# Side-chain replacements in a minibinder against a GCN5-related N-acetyltransferase

The target was a GCN5-related N-acetyltransferase from the Terrabacteria group.

Target sequence: MKIYYDHGKLKIRSMLEGDAQAIIEVFQSYGWNNKIETYLGYFRDQETDIRNVYIAEYDDKIAGYCTLLFDAQSGPWKKEGKPEISDLRVFDAYQQKGIGNILLDVIEKDVARFSDEITLAVGLHYGYGNAQRLYVKRGYVPDGSGVWYNSEVLEQYAECCNDDSLVLYMNKKLR

Starting binder sequence: GDDSSSSSDRAEEIERLFQQAVAAVQQALGLSDEQIDEVVRQVMERAEGDPSRAYKRMHRLAVRAAAGDAPPHVLRLAQ

Predicted starting complex, target first:
């Protein structure tokens, strides 16, 4: 287990296997039926150097998480070995405490040890509005390829569903 | 310009950096030649044979090994 940040009530650490169940229980308490297989997959990816997982604990309770995929598998940097932030989540009860910013501080510092840049895809629907603002304020900029849907550039005038598959890719230089 | 020569120089640079990272991982974790060969095989498989992606993966392993946070699947090879 690696500790990235430990100050006041907030700790950010690497993922433990038991966190998969704990995360599911938090989602269930909000009425969401997220699949444990996703989080078990994150843990296995962390063990095999596919992904880092950053767990935020507040007052010793899971408050959020974010993952960093070391080699982006979709989008404009597909299979170029460029790291991608994936699945940033701060649970509702823990919002407005700066946890998302501190997660990104930790991740950007960690990634800067081995990469001069970091990337992400952010959803476009209203549920991603806070994330969009956060990334822009932190200096992430669109890569210039426009909007993507279902892992492909969305052509001008094309129809799509305004769902989680509708994203904008952004990047930031770290060095 | 000499794009052909520039590409060859880049490929040679990537190979050199890759071998430096391999040596760094082997030294940091005390791996035998057989153990580091298995790490290299896994890195090449993951990178789908792409020299640039392989270097990025090996470099990250070297950085992590030097910091004492090498991933578990590599540490198990050192047993």
């Amino acid at each position: 287990m690696k500790i990235y940040y430990d100050h006041g009530k907030l700790k950010i650490r690497s993922m433990l296997e038991g966190d998969a169940q704990a995360i599911i229980e938090v989602f269930q308490s909000y009425g969401w039926n997220n699949k444990i297989e996703t989080y078990l997959g994150y843990f296995r990816d962390q063990e095999t150097d596919i992904r880092n997982v950053y767990i935020a604990e507040y007052d010793d309770k899971i408050a959020g998480y974010c993952t960093l995929l070391f080699d982006a598998q979709s989008g404009p940097w597909k299979k170029e070995g460029k790291p991608e932030i994936s699945d940033l989540r701060v649970f509702d009860a823990y919002q407005q405490k700066g946890i998302g910013n501190i997660l990104l501080d930790v991740i950007e510092k960690d990634v800067a040890r081995f990469s001069d840049e970091i990337t992400l895809a952010v959803g476009l629907h209203y549920g991603y509005g806070n994330a969009q603002r956060l990334y822009v304020k932190r200096g992430y900029v669109p890569d210039g390829s426009g909007v993507w849907y279902n892992s492909e550039v969305l052509e001008q005038y094309a129809e799509c569903c305004n769902d989680d598959s509708l994203v904008l890719y952004m990047n930031k230089k770290l060095r | 310009g000499d794009d052909s020569s520039s590409s060859s120089d880049r490929a040679e640079e990537i190979e050199r950096l890759f071998q430096q990272a391999v040596a760094a991982v082997q030294q940091a974790l005390g791996l035998s030649d057989e153990q580091i060969d298995e790490v290299v095989r896994q890195v090449m498989e993951r990178a789908e044979g792409d020299p640039s992606r392989a270097y990025k993966r090996m470099h990250r392993l070297a950085v992590r090994a030097a910091a004492g946070d090498a991933p578990p699947h590599v540490l198990r090879l050192a047993q």

All structures and changes in binding described here were predicted by calculation, and none was measured.

## 1. R53->G + D69->R

R53->G + D69->R was strongly disfavored by the calculation relative to the starting binder, which remained the template. Binder R53 had formed a salt bridge with target D71, and binder D69 had paired with target K2 and R113. The variant could not be placed reliably. An arginine facing two basic residues would be expected to repel them, although glycine may also have weakened helix 3.

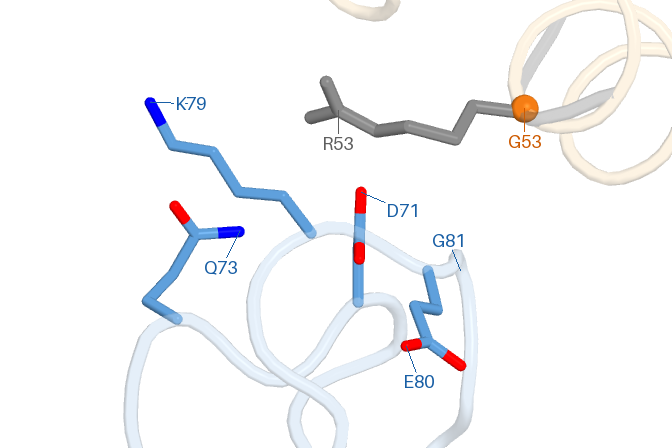
R53->G overlaid on the template's pose, with the old side chain gray, the new residue orange and target D71, Q73, K79, E80 and G81 blue. Dashes in these pictures mark polar contacts in a single prediction; the text counts only contacts that most of the models share.

## 2. V63->F + R64->S + P72->K + H73->E

V63->F + R64->S + P72->K + H73->E gave a large predicted loss. In the template, V63 lay against target R113, R64 paired with target D49, and P72 and H73 held helix 4 against target E47. No dependable complex emerged, so the loss could not be traced to any one replacement.

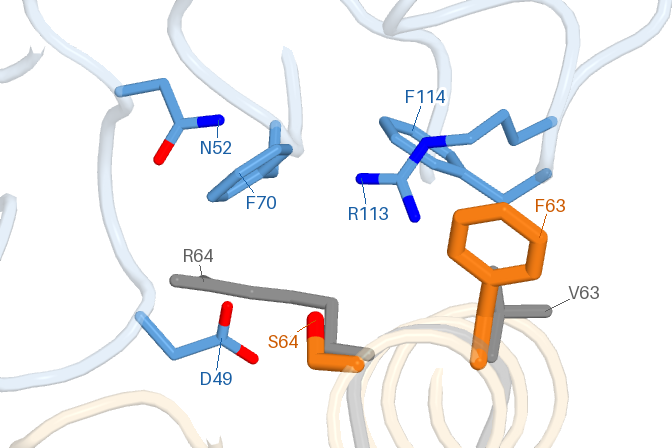
V63->F + R64->S superimposed on the template's pose, near target D49, F70, R113 and F114.

## 3. R64->Y + D69->E

R64->Y + D69->E was favored by the calculation and became the template. On binder helix 3, position 64 exchanged its salt bridge to target D49 for hydrogen bonds to target N52 and D110 and packing against R113 and F114. In the following binder loop, E69 kept the salt bridges to target K2 and R113. Elsewhere, binder R57 gained salt bridges to target D49 and D71, while binder E48 and R53 lost theirs. The new contacts suggested tyrosine as the source of the gain, but this design did not isolate it.

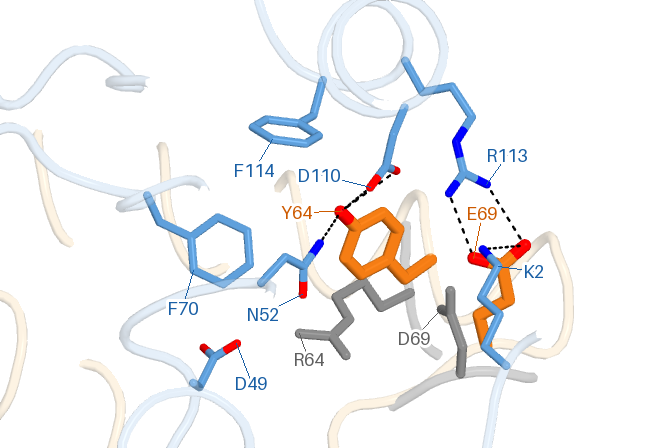
R64->Y + D69->E with target K2, D49, N52, D110, R113 and F114.

## 4. H59->M + R60->L

The design carrying H59->M + R60->L scored far below the template. Both original helix 3 residues had rested on target F114, and binder R60 had also contacted target F70 and paired with D49. The variant's position was uncertain. Leucine cannot form that salt bridge, which may have contributed.

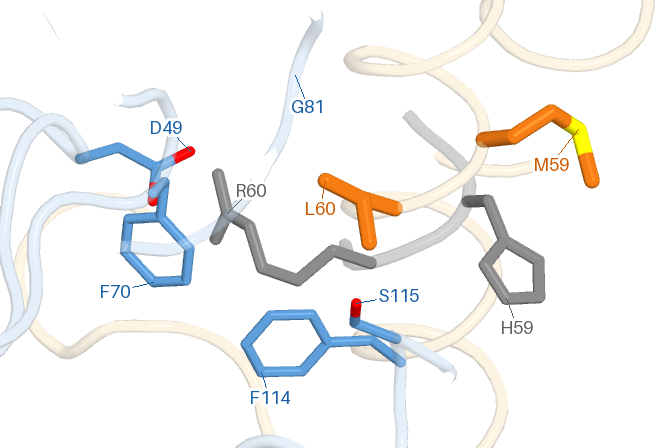
H59->M + R60->L beside target D49, F70 and F114.

## 5. Y64->W

Y64->W was computed to be highly unfavorable. Tryptophan contacted target F70 but lost the tyrosine's hydrogen bonds to target N52 and D110 and its packing against R113 and F114. The larger ring, which has no hydroxyl, apparently could not occupy the same site.

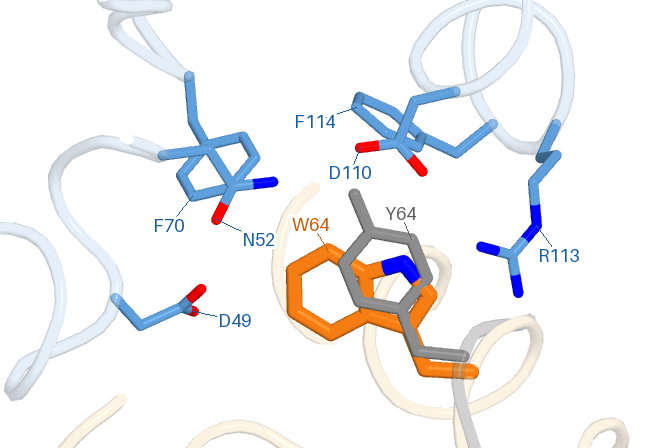
Y64->W among target N52, F70, D110, R113 and F114.

## 6. R46->W + R53->Y + Y64->F + R76->S

A large predicted loss followed R46->W + R53->Y + Y64->F + R76->S. Binder F64 still lay against target R113 and F114 but lacked the hydrogen bonds, and binder S76 gave up a salt bridge to target E47. Binder position 46 shifted from target I50 to D71, while binder Y53 settled against target K79 and E80. The missing hydroxyl and salt bridge were both plausible causes.

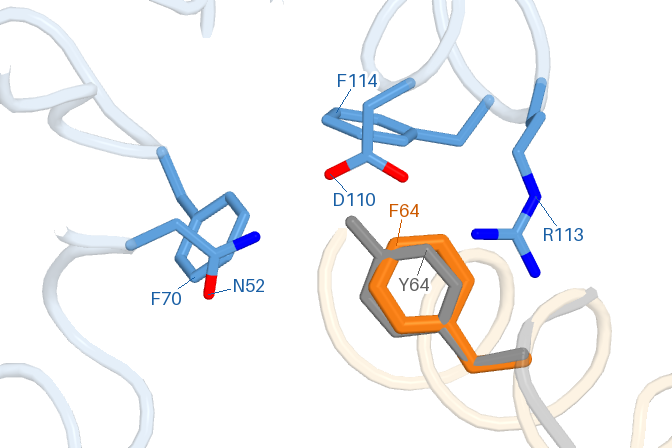
Y64->F with target N52, F70, D110, R113 and F114.

## 7. E69->A

The calculation strongly disfavored E69->A. Alanine removed the loop carboxylate that had bridged target K2 and R113, and no reliable binding mode was found. As the only change, it suggested that this basic patch needed an acidic partner.

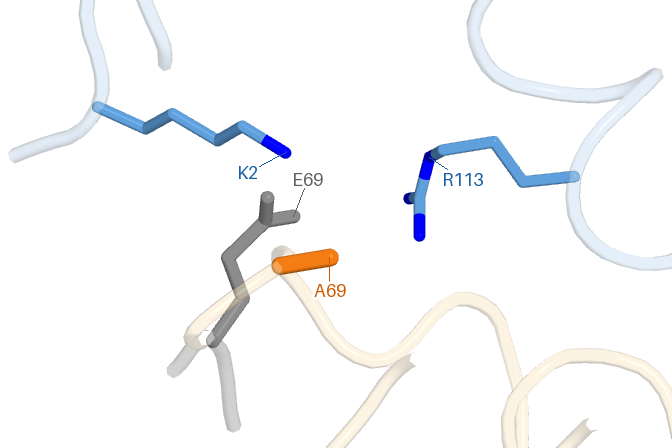
E69->A opposite target K2 and R113.

## 8. P71->M

P71->M scored about level with the template and was not kept. The loop proline had touched target D49, whereas methionine found no lasting partner. Binder E48 and R53 regained salt bridges to target K79 and D71, respectively, while binder R57 lost its bridge to target D71 and binder P72 left target E47. These shifts may have offset one another.

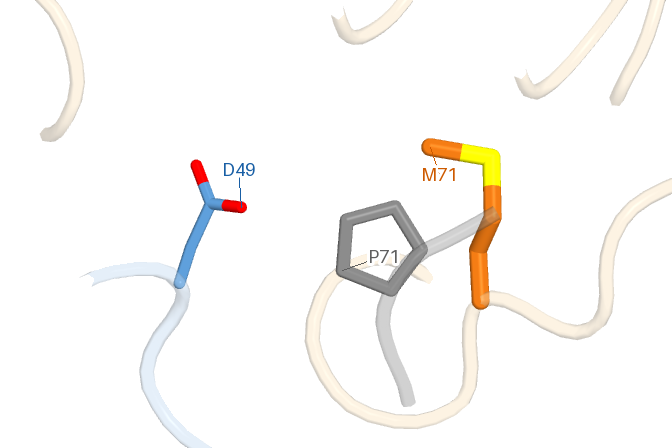
P71->M near target D49.

## 9. R53->K + A67->L

R53->K + A67->L was computed to be very unfavorable. Both helix 3 positions had only grazed the target in the template. Binder K53 now hydrogen-bonded to the backbone of target K78, and binder L67 leaned on target R113. These contacts did not explain the loss.

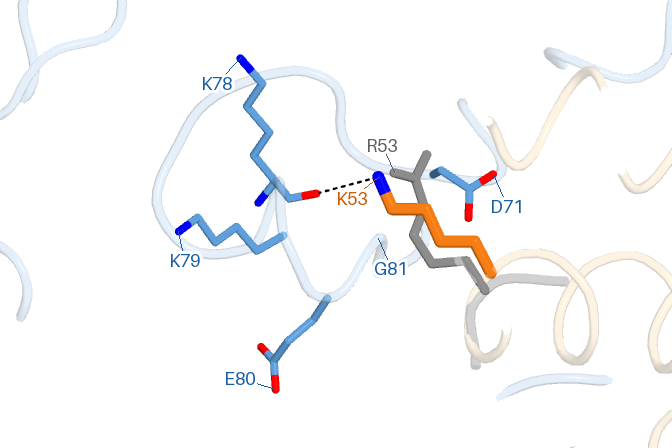
R53->K with target D71, K78, K79, E80 and G81.

## 10. R57->P

R57->P produced essentially no predicted change, and the template was retained. Binder R57 had formed salt bridges with target D49 and D71 and a hydrogen bond to the D49 backbone, all of which proline lost. New contacts from binder K56, R60 and Y64 to target G81, D49 and D110, respectively, may have compensated. The tolerance was nonetheless surprising, since proline usually disturbs a helix.

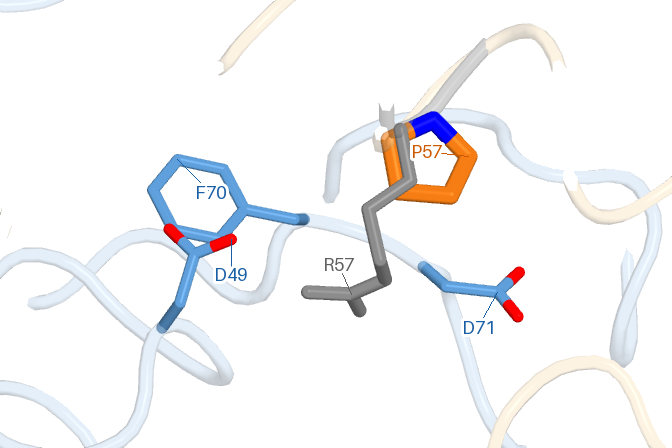
R57->P beside target D49, F70 and D71.

## 11. K56->L

K56->L gave a predicted gain and was carried forward. On binder helix 3, lysine had hydrogen-bonded to the backbone of target E80, whereas leucine packed against target G81. Glycine leaves the backbone of this loop accessible, and a nonpolar side chain could plausibly cover it without the cost of desolvating a charge. The salt bridges from binder E48 to target K79 and binder R53 to target D71 also returned, while binder R57 lost its bridge to the latter.

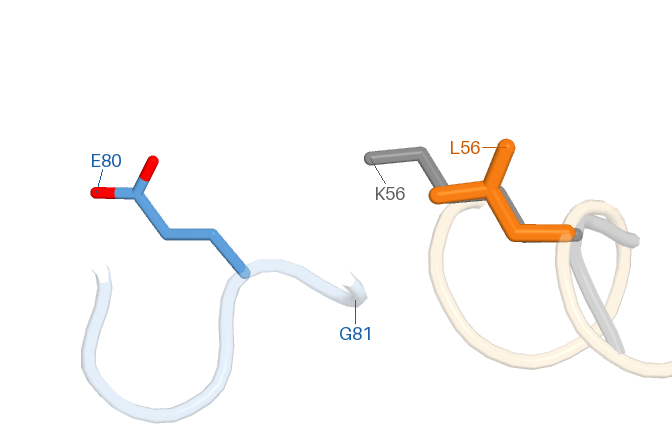
K56->L next to target E80 and G81.

## 12. A21->S + R46->L + Y55->Q + H73->V

A21->S + R46->L + Y55->Q + H73->V scored above the template and succeeded it. On binder helix 2, L46 stayed against target I50, a suitable nonpolar partner, but lost the arginine's hydrogen bond to the backbone of target T48. On helix 4, binder V73 packed against target T48 as histidine had, and made a main-chain hydrogen bond with the backbone of target E47. Binder positions 21 and 55 had no persistent target contact before or after. The gain could not be apportioned among the four.

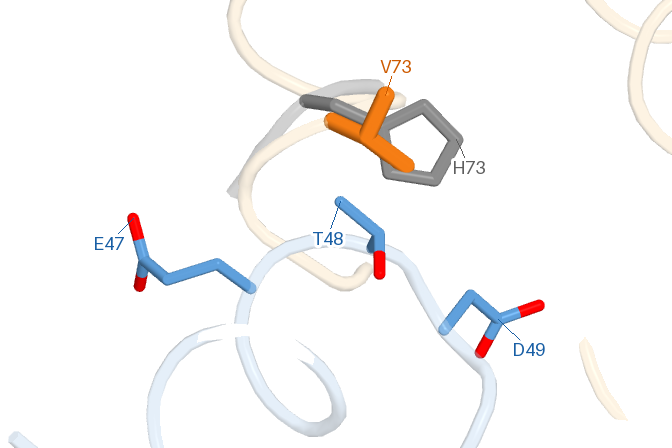
H73->V alongside target E47, T48 and D49.

## 13. R57->N + V63->N + E69->F + R76->A

R57->N + V63->N + E69->F + R76->A was heavily disfavored by the calculation. It removed the binder's charged partners for target D49, K2, R113 and E47, along with the valine against R113, and left no convincing complex. Losing the acid at binder position 69 might have sufficed, as in design 7.

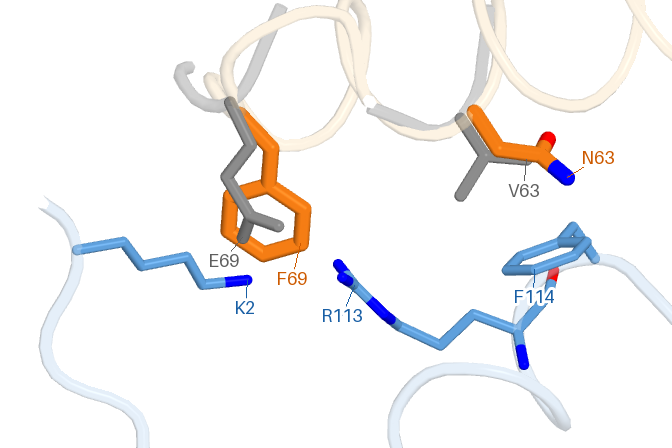
V63->N + E69->F overlaid on the template's pose, with target K2, R113 and F114.

## 14. R60->N

R60->N alone brought a large predicted loss. Binder R60 had lain along target F70 and F114 while pairing with D49, and the variant had no well-defined placement. Asparagine, short and neutral, probably could supply neither the reach nor the charge, consistent with design 4.

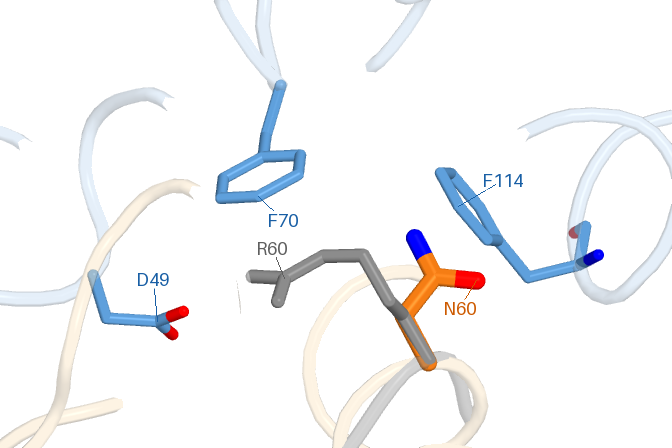
R60->N superimposed on the template's pose, near target D49, F70 and F114.

## 15. Y64->R

The reversion Y64->R scored far below the template. Arginine recovered its salt bridge to target D49 but surrendered the hydrogen bonds to target N52 and D110 and the packing against F70, D110, R113 and F114. Because binder E69 was unchanged, this isolated the value of tyrosine in this template and supported the reading of design 3.

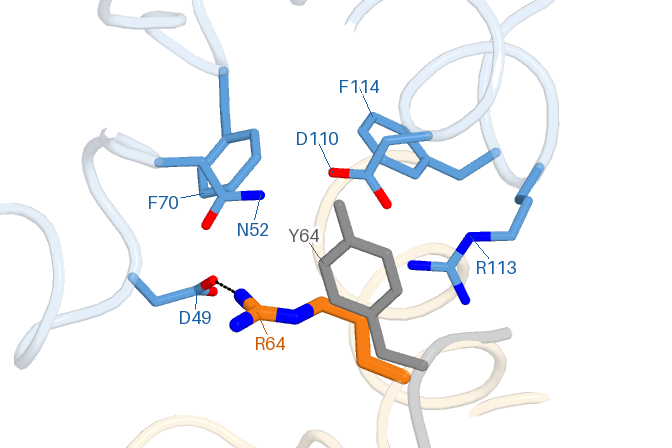
Y64->R among target D49, N52, F70, D110, R113 and F114.

## 16. Q20->E + Y64->R + E69->D + V73->H

Q20->E + Y64->R + E69->D + V73->H was computed to be strongly unfavorable. Binder D69 and H73 largely preserved the contacts at their positions, and E20 made no stable one. Binder R64 again traded the tyrosine's contacts for target D49, now close to the like charge of target R113, and binder R57 lost its own salt bridge to target D49. Given design 15, position 64 was the likeliest cause.

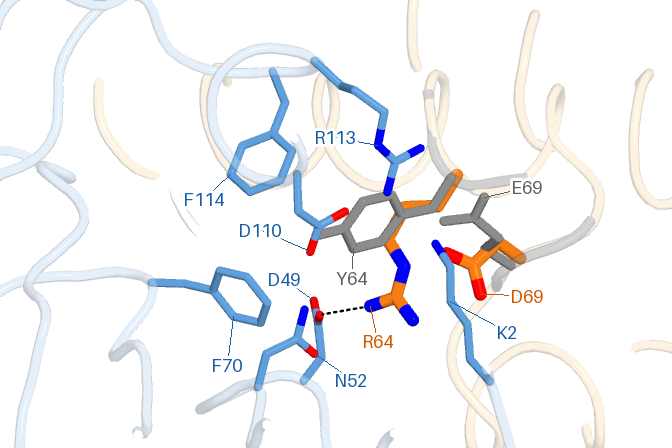
Y64->R + E69->D with target K2, D49, N52, D110 and R113.

## 17. R57->Q + A67->S + P72->Y + V73->A

For R57->Q + A67->S + P72->Y + V73->A, the predicted loss was large. Binder Q57 left target D49 for the backbone of F70. Binder S67 hydrogen-bonded to target R113, binder Y72 covered target Q46 and E47, and binder A73 kept the valine's contacts. Since losing binder R57 had been tolerated in design 10, the contacts offered no clear explanation.

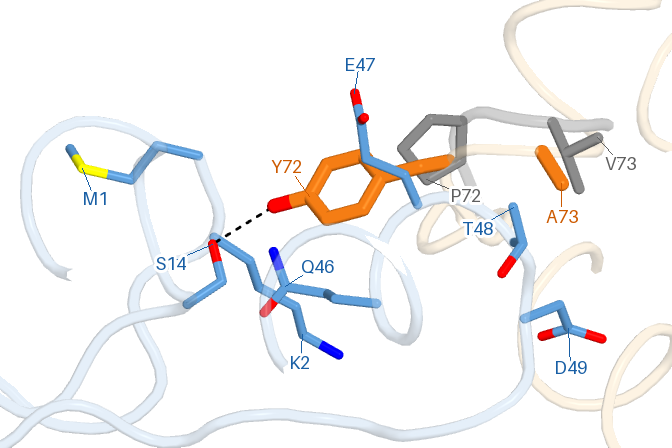
P72->Y + V73->A near target Q46, E47, T48 and D49.

## 18. V63->G + E69->A

V63->G + E69->A scored far below the template. Binder V63 and E69 had both engaged target R113, with E69 also reaching target K2, and without them the binder could not be positioned with confidence. The result echoed design 7, leaving any added cost of glycine unresolved.

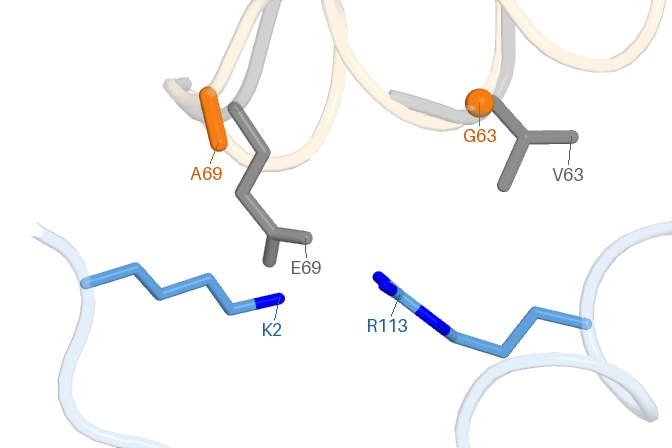
V63->G + E69->A overlaid on the template's pose, opposite target K2 and R113.

## The best design and what the predictions favored

Design 12 was the best overall and scored far above the starting binder, with a confidently predicted interface. It carried A21->S + R46->L + Y55->Q + K56->L + R64->Y + D69->E + H73->V.

Final binder sequence: GDDSSSSSDRAEEIERLFQQSVAAVQQALGLSDEQIDEVVRQVMELAEGDPSRAQLRMHRLAVYAAAGEAPPVVLRLAQ

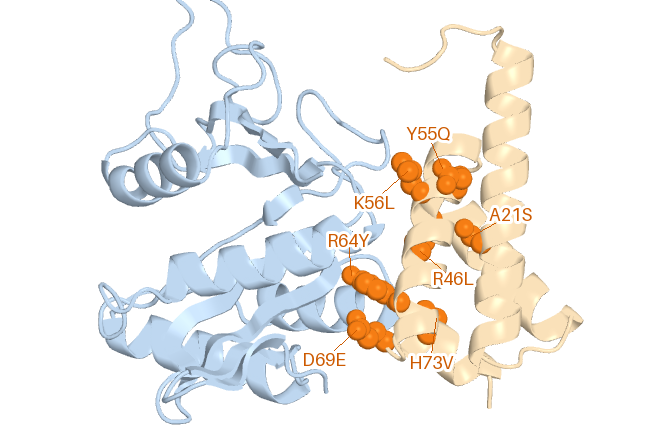
The whole final complex, with the target pale blue, the binder pale orange and side chains that differ from the start as orange spheres.

The predictions favored an interface carried by binder helix 3 and the following loop. Binder position 64 preferred tyrosine, with its ring against target R113 and F114 and its hydroxyl near N52 and D110. Position 60 preferred arginine, spanning target F70 and F114 and pairing with D49. Position 69 called for an acid facing target K2 and R113, where aspartate and glutamate made the same salt bridges.

Around this core, leucine was favored at binder position 56, against target G81. Binder L46 and V73 suited target I50 and T48, though they were favored only as part of a group, and binder positions 57 and 71 each tolerated a replacement. The predictions argued against removing the charge at binder position 60 or 69, and against tryptophan or arginine at 64.